Biochemist: The target is a putative quinol monooxygenase from Halomonas, and the binder is a nanobody.

Target sequence: MIYVVATSIAKEGFQDLYRESLISLVTPTRKEKGCLLYDLHQDKENASHFIFYEIWDNQSSLDKHSISEHLLAHQERTKEWLVSNDIYILDRIA

Starting nanobody: QVQLVESGGGLVQAEGSLRLSCLVSGDNFSYNSLGWYRQAPGKQREFVARIGSSGSTIYADSVRGRFTISKDNSKKTLYLQMGSLQPEDTAVYYCRLRNYREYWGQGTQVTVSS

Here is the predicted structure of the unmutated complex.
């Protein structure tokens, strides 16, 4: 099992556009083979700050996600809208 | 599309210093996590330092206090200032950018002689 926390902060003026693009990822990603959890969150204190919680059954499934059409389209669409995009690939230890 | 090119490696005496640079071409430099890794002969690649898009830094215990990671967004360049170098720091040093996939440079050799 692969655990992922993906964080991003949108540039000023782009948070609504970025949010909609992130939302557009949810259904296609949840349909991917090996996607066990894919939940989008918005920081209550910073409306431009978004966090995905993700669980993938193995590394191969995550690798396929990384080149999926919906993710690549999202990345191309949003590349000028971001302040930060930090992705943590994690082991669950408790 | 993303290319990373390391430079600044070389031979240095123990207790010496080096500054490594990594030029990143393509999009994504300023808002992605960047890091330095190293690989000694016969060993697995190991983490050295990471700088998040907001500028927060994390160091491996073996280098904390001796190495400093930094970046210059205008030059799209990641740096590693290495001080108090020891023979155990001898390795090929790689820079990395993470965006679900990991992008790696070809590495720069650092050799620390006693």

Structural biologist: Every structure and outcome here is a computed prediction, with no experimental confirmation.

Biochemist: Numbering each chain sequentially, the first trial puts phenylalanine in place of the nanobody's Asn99 and proline in place of Arg101, both in CDR3. What happens?

Structural biologist: The pair comes out behind in the prediction. Asn99 hydrogen-bonds to the target's Gln75 and Asn85, while Arg101 rests against Ser66 and Ile67. The variant has no reliable pose, and the mutations' effects can't be separated.

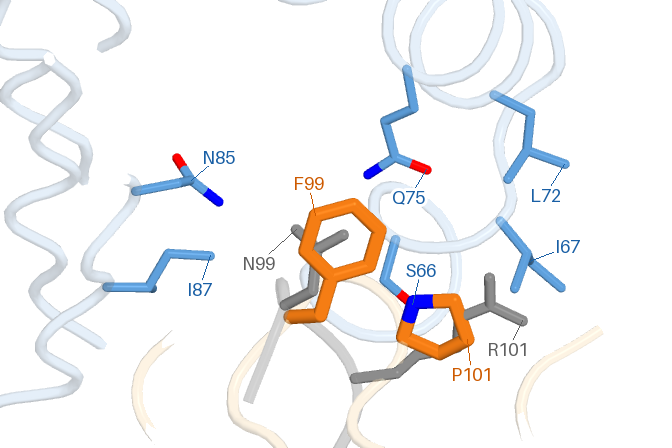
Phenylalanine at 99 and proline at 101 near Ser66, Ile67, Gln75 and Asn85, with old side chains gray, new ones orange and target residues blue. Throughout, dashed lines are the polar contacts of just the one model drawn; some don't hold up in repeat predictions, and the text doesn't count them.

Biochemist: What about threonine in place of Arg101, alone?

Structural biologist: The modelled interaction gets weaker. The placement is uncertain, but short, branched threonine may not reach the target surface that arginine covers.

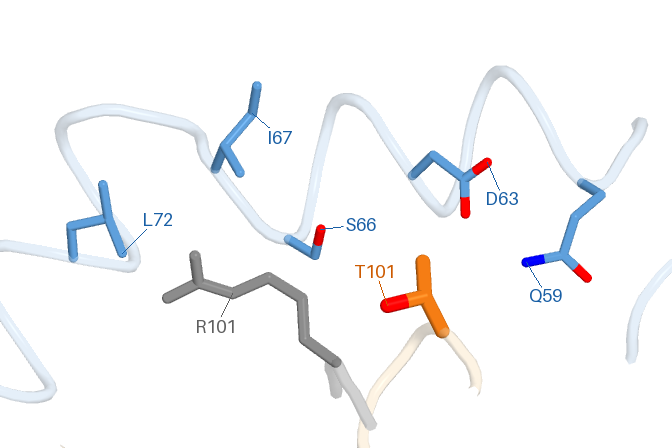
Threonine replacing Arg101, with the target's Ser66 and Ile67.

Biochemist: And valine in place of Asn99?

Structural biologist: That comes out behind in the prediction, again without a trustworthy pose. Valine's side chain cannot hydrogen-bond, so it probably leaves the target's Gln75 and Asn85 without their polar partner.

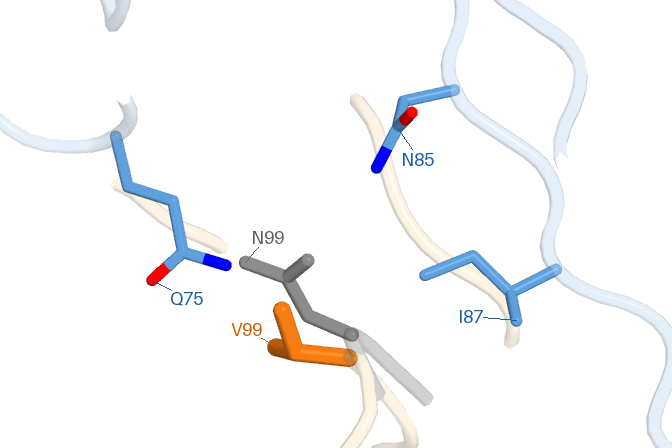
Valine replacing Asn99, with the target's Gln75 and Asn85.

Biochemist: Between those positions, how does histidine do in place of Tyr100?

Structural biologist: The modelled interaction gets much weaker. Tyrosine packs among the target's Glu54, Leu62, His65, Ser66, Leu71 and Ile87, and hydrogen-bonds to Glu54. No dependable pose emerges for histidine, which is presumably too small and polar to fill that pocket.

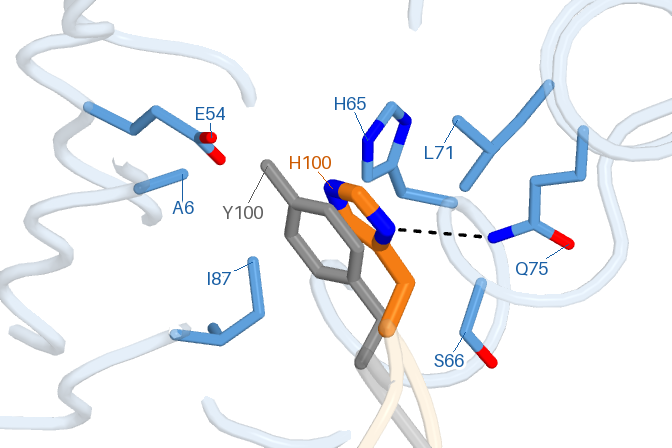
Histidine replacing Tyr100, with the target's Glu54, His65, Leu71 and Ile87.

Biochemist: Next is glutamine in place of Arg101.

Structural biologist: It comes out ahead in the prediction and becomes the working design. Where arginine only packed, glutamine hydrogen-bonds to the target's Ser66 backbone and to Gln75. The nanobody's Asn99 also gains a bond from its backbone to Gln75. An amide both donates and accepts hydrogen bonds, and this one seems long enough to bridge these helical residues.

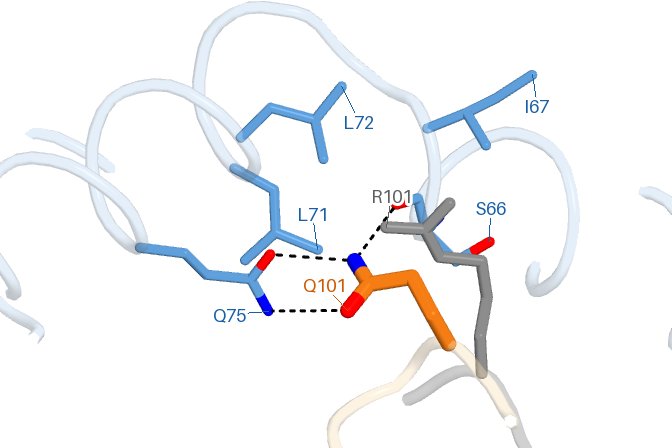
Glutamine replacing Arg101, with the target's Ser66 and Gln75.

Biochemist: Now arginine in place of Ser30 in CDR1, together with histidine in place of Tyr100?

Structural biologist: This falls far behind the working design in the prediction, and its pose is unresolved. Ser30 only grazes the target's Val83, whereas Tyr100 fills its pocket, now touching Ala6 too. Histidine alone was already costly, so it may account for the loss. Arginine's effect is unknown.

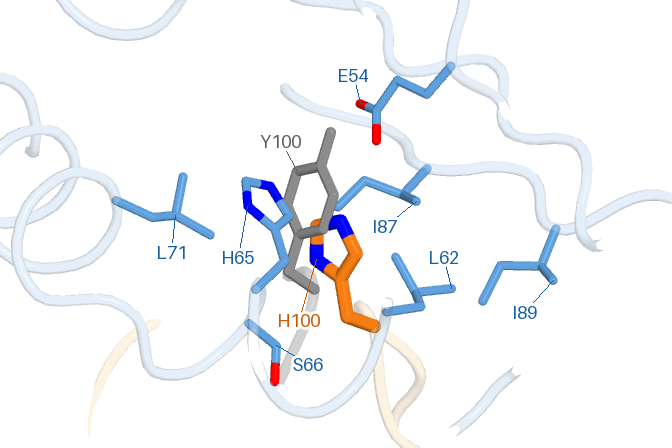
Histidine replacing Tyr100, with the target's Glu54, Leu62, His65 and Leu71.

Biochemist: What does proline do in place of Tyr100?

Structural biologist: It leaves the modelled interaction much weaker, with no convincing pose. Proline has neither the aromatic ring to fill the pocket nor the hydroxyl for the target's Glu54, and its rigid backbone may distort the loop.

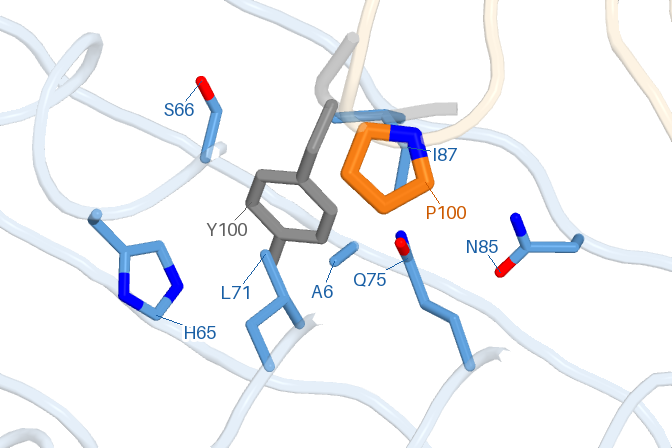
Proline replacing Tyr100, overlaid on the earlier design's pose near the target's His65, Leu71 and Ile87.

Biochemist: Suppose we have histidine in place of Asp27 in CDR1, and tyrosine in place of Ser53 in CDR2.

Structural biologist: Together they come out far behind in the prediction. Asp27 forms a salt bridge with the target's Lys79, though it lies near the similarly charged Glu80. Ser53 sits against Ser84 and hydrogen-bonds to Asp86 through both side chain and backbone. The variant can't be placed reliably, and either mutation could be responsible.

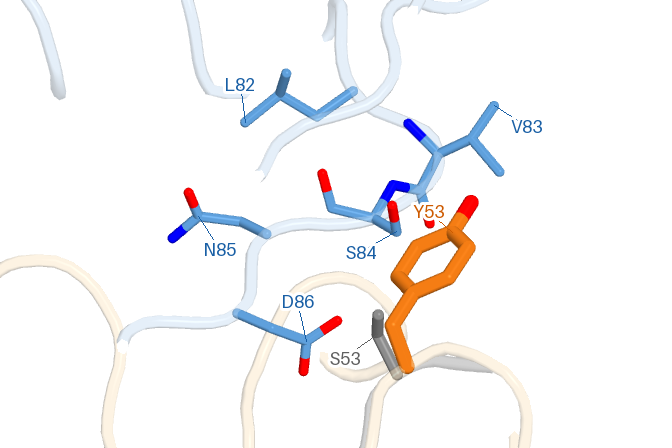
Tyrosine replacing Ser53, overlaid on the earlier design's pose near the target's Ser84 and Asp86.

Biochemist: How about threonine in place of Tyr31 in CDR1, plus threonine in place of Ser54 in CDR2?

Structural biologist: The modelled interaction gets stronger, and both mutations join the working design. Thr31 gives up tyrosine's packing on the target's Lys79 and Asn85 and its bond to the Lys79 backbone. It lies against Leu82, Val83 and Ser84, keeping the backbone pairing with Asn85. The nanobody's Asn32 shifts its hydrogen bond from Asn85's side chain to its backbone.

Threonine favors extended conformations, which may suit pairing with this strand. Position 54 makes no steady contact with either residue, but neither mutation can be credited alone.

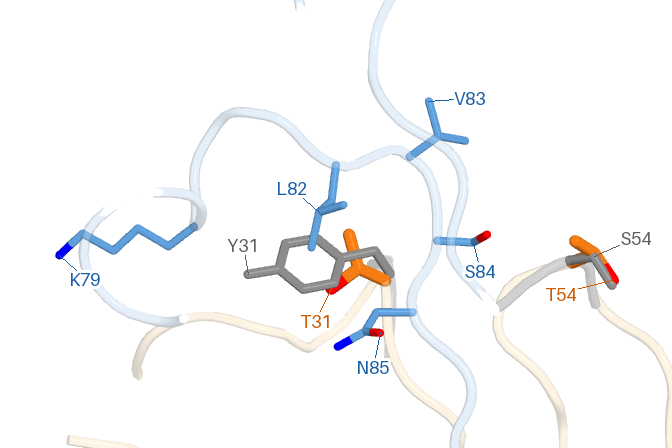
Threonines replacing Tyr31 and Ser54, with the target's Lys79 and Leu82 through Asn85.

Biochemist: Then glycine in place of Ser53?

Structural biologist: The design drops far behind in the prediction. The backbone bond to the target's Asp86 survives, but the side-chain bond and the packing on Ser84 go. The nanobody's Asn32 also loses its bond to the Asn85 backbone, and Asn99 its backbone bond to Gln75. Serine's hydroxyl seems to help seat the wider interface.

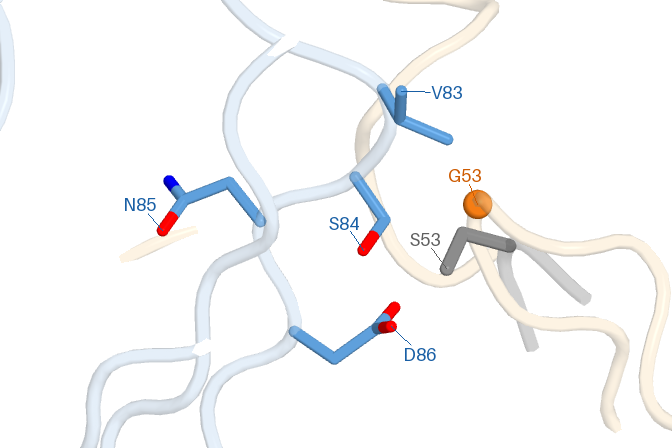
Glycine replacing Ser53, with the target's Ser84 and Asp86.

Biochemist: In CDR1, what follows from phenylalanine in place of Asn28?

Structural biologist: A stronger modelled interaction, so it is carried forward. Asparagine has no steady contact, while the ring brushes the target's Gln75 and Lys79, and the nanobody's Asn32 now packs on Asn85. The ring may help settle the loop, but such light contacts don't fully explain the gain.

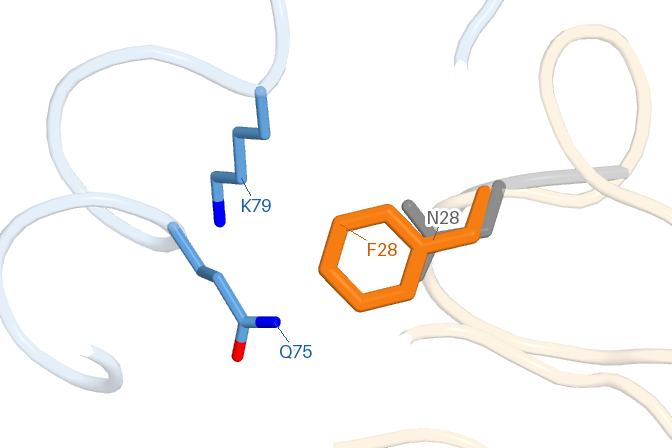
Phenylalanine replacing Asn28, with the target's Gln75 and Lys79.

Biochemist: And serine in place of Asn99?

Structural biologist: It comes out behind in the prediction. Serine hydrogen-bonds to the target's Gln75, but the backbone bond to that residue and the link to Asn85 disappear. Polarity alone seems insufficient without asparagine's reach.

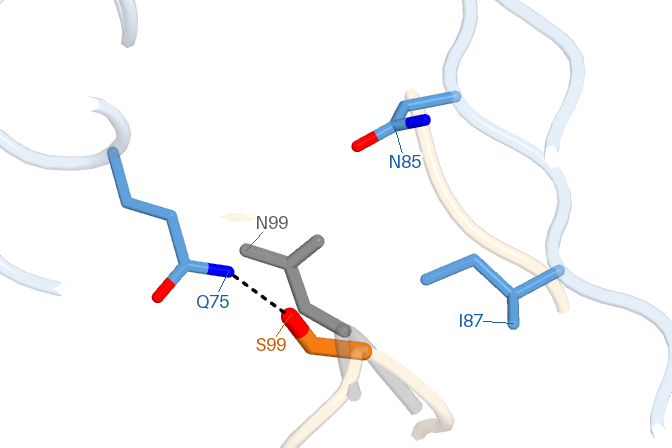
Serine replacing Asn99, with the target's Gln75 and Asn85.

Biochemist: How does glycine in place of Ser53 fare with Phe28 present?

Structural biologist: The modelled interaction gets weaker. Glycine again keeps only the backbone bond to the target's Asp86. Phe28 settles onto Gln75, but that apparently can't compensate, and the nanobody's Asp27 stops packing on Lys79.

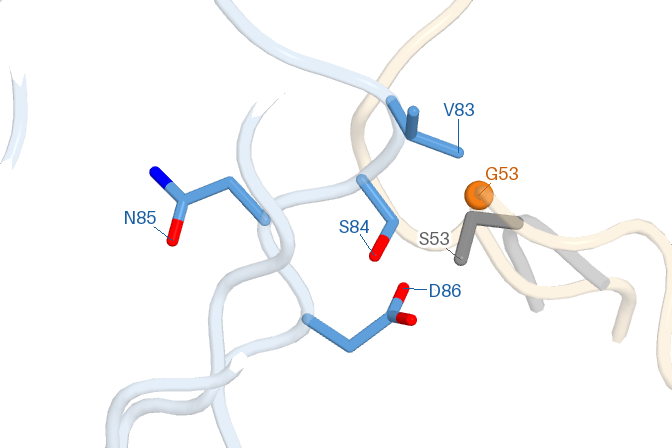
Glycine replacing Ser53, with the target's Val83 through Asp86.

Biochemist: Further along CDR2, what about asparagine in place of Ile58?

Structural biologist: It comes out about level in the prediction and isn't kept. Neither residue steadily touches the target, which probably explains the tolerance. The nanobody's Ser33 gains a backbone bond to Asp86, without evident benefit.

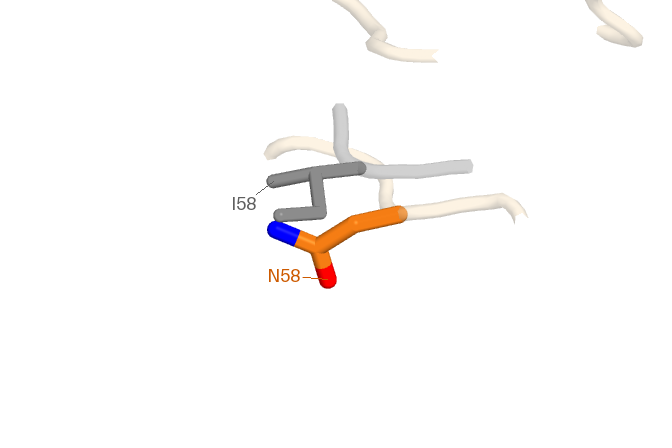
Asparagine replacing Ile58, with no target residue close enough to be drawn.

Biochemist: Back in CDR3, glutamine in place of Tyr100?

Structural biologist: The modelled interaction becomes much weaker. Glutamine still touches the target's Leu71 and Ile87, but hydrogen-bonds to Gln75 and Asn85, abandoning Glu54 and the rest of the pocket. As with histidine and proline, the likely problem is losing a large ring tipped with a hydroxyl.

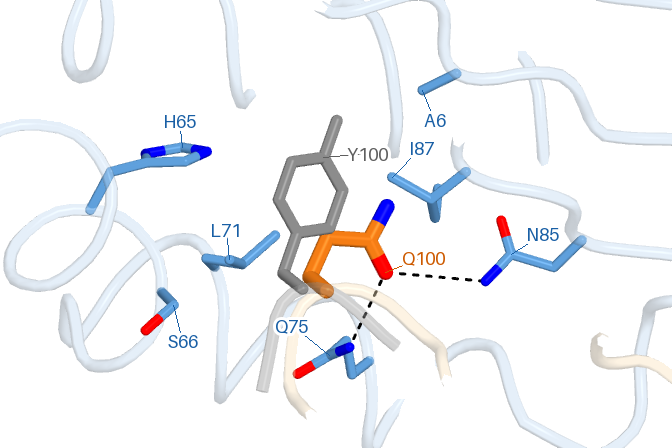
Glutamine replacing Tyr100, with the target's Leu71, Gln75, Asn85 and Ile87.

Biochemist: What happens with glycine in place of Ser33 in CDR1?

Structural biologist: The modelled interaction is essentially unchanged, so serine stays. It only skims the target's Asn85 and Asp86, while glycine makes a backbone bond to Asp86. This side chain seems to contribute little.

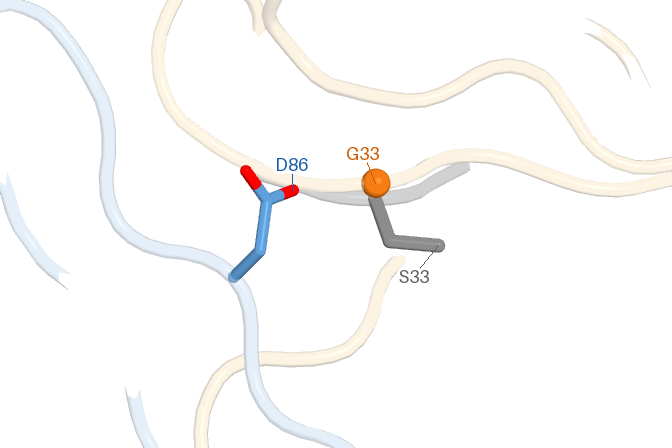
Glycine replacing Ser33, with the target's Asp86.

Biochemist: And tyrosine in place of Ser53, by itself?

Structural biologist: That lands far behind in the prediction. The ring lies on the target's Val83 and Ser84, but the hydrogen bonding to Asp86 vanishes, and the nanobody's Arg98 loses its packing on Ile89. Tyrosine's hydroxyl is probably too far from the backbone to do serine's job.

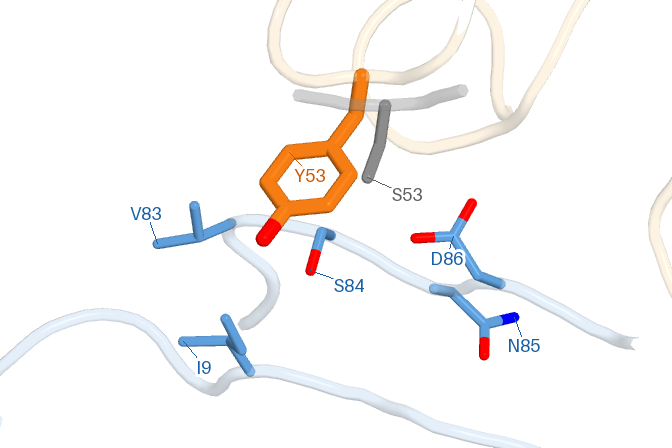
Tyrosine replacing Ser53, with the target's Val83, Ser84 and Asp86.

Biochemist: What about leucine in place of Phe28, with tyrosine in place of Thr31?

Structural biologist: The pair weakens the modelled interaction. Leucine loses phenylalanine's light touch on the target. Tyr31 regains its contacts with Lys79, but the nanobody's Asp27 stops packing there, and Asn32 switches back from Asn85's backbone to its side chain. This fits a preference for Thr31, though leucine could equally be the cause.

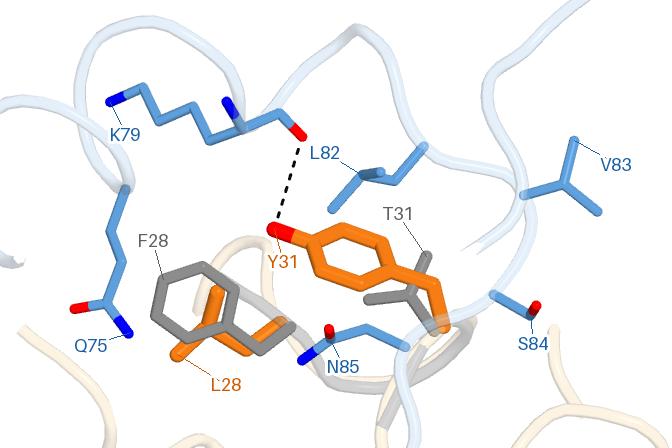
Leucine replacing Phe28 and tyrosine replacing Thr31, with the target's Gln75, Lys79, Leu82 and Asn85.

Biochemist: And methionine in place of Gly52 in CDR2, with glycine in place of Ser53?

Structural biologist: They come out behind in the prediction. Methionine packs on the target's Asp86, which Gly52 hardly reaches, but position 53 again loses its side-chain bond there and its contact with Ser84. Glycine at 53 falls behind on its own, so methionine's effect is unclear.

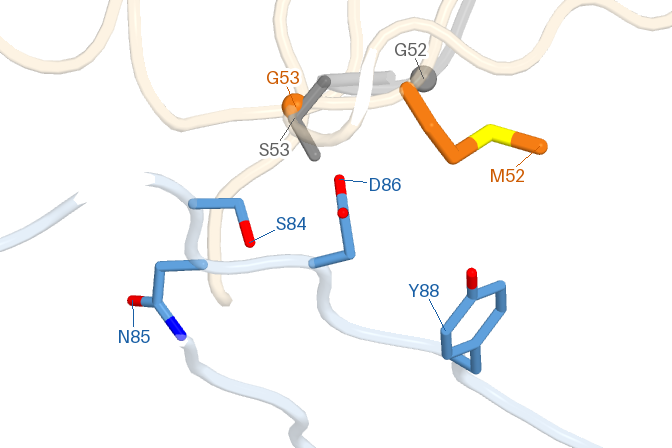
Methionine replacing Gly52 and glycine replacing Ser53, with the target's Ser84 and Asp86.

Biochemist: Which design is best overall?

Structural biologist: The one carrying Phe28, Thr31, Thr54 and Gln101. It comes out far ahead of the start in the prediction, with a confidently modelled interface.

Final nanobody: QVQLVESGGGLVQAEGSLRLSCLVSGDFFSTNSLGWYRQAPGKQREFVARIGSTGSTIYADSVRGRFTISKDNSKKTLYLQMGSLQPEDTAVYYCRLRNYQEYWGQGTQVTVSS

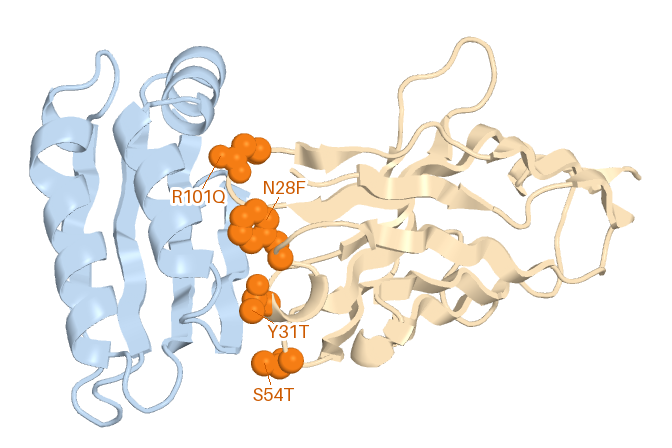
The final complex, with the target pale blue, the nanobody pale orange and side chains that differ from the start as orange spheres.

Biochemist: So what does this target want from a binder?

Structural biologist: The predictions favor tyrosine at nanobody position 100, filling the pocket and bonding to the target's Glu54. Beside it they favor amides: Asn99 for Gln75 and Asn85, and Gln101 for Ser66 and Gln75. Along the target's strand, they favor the small hydroxyl side chain of Ser53 at Asp86, with Thr31 and Asn32 bonding to the Asn85 backbone, although Thr31 is only assessed alongside Thr54. Phe28 helps at the edge. Asp27 pairs with the target's Lys79 and Arg98 packs on Ile87 and Ile89, but neither is varied alone.

The predictions argue against smaller residues at 100, valine or serine at 99, threonine at 101, and either removing Ser53's side chain or making it bulky. Positions 33 and 58 tolerate the mutations tried, but gain nothing from them.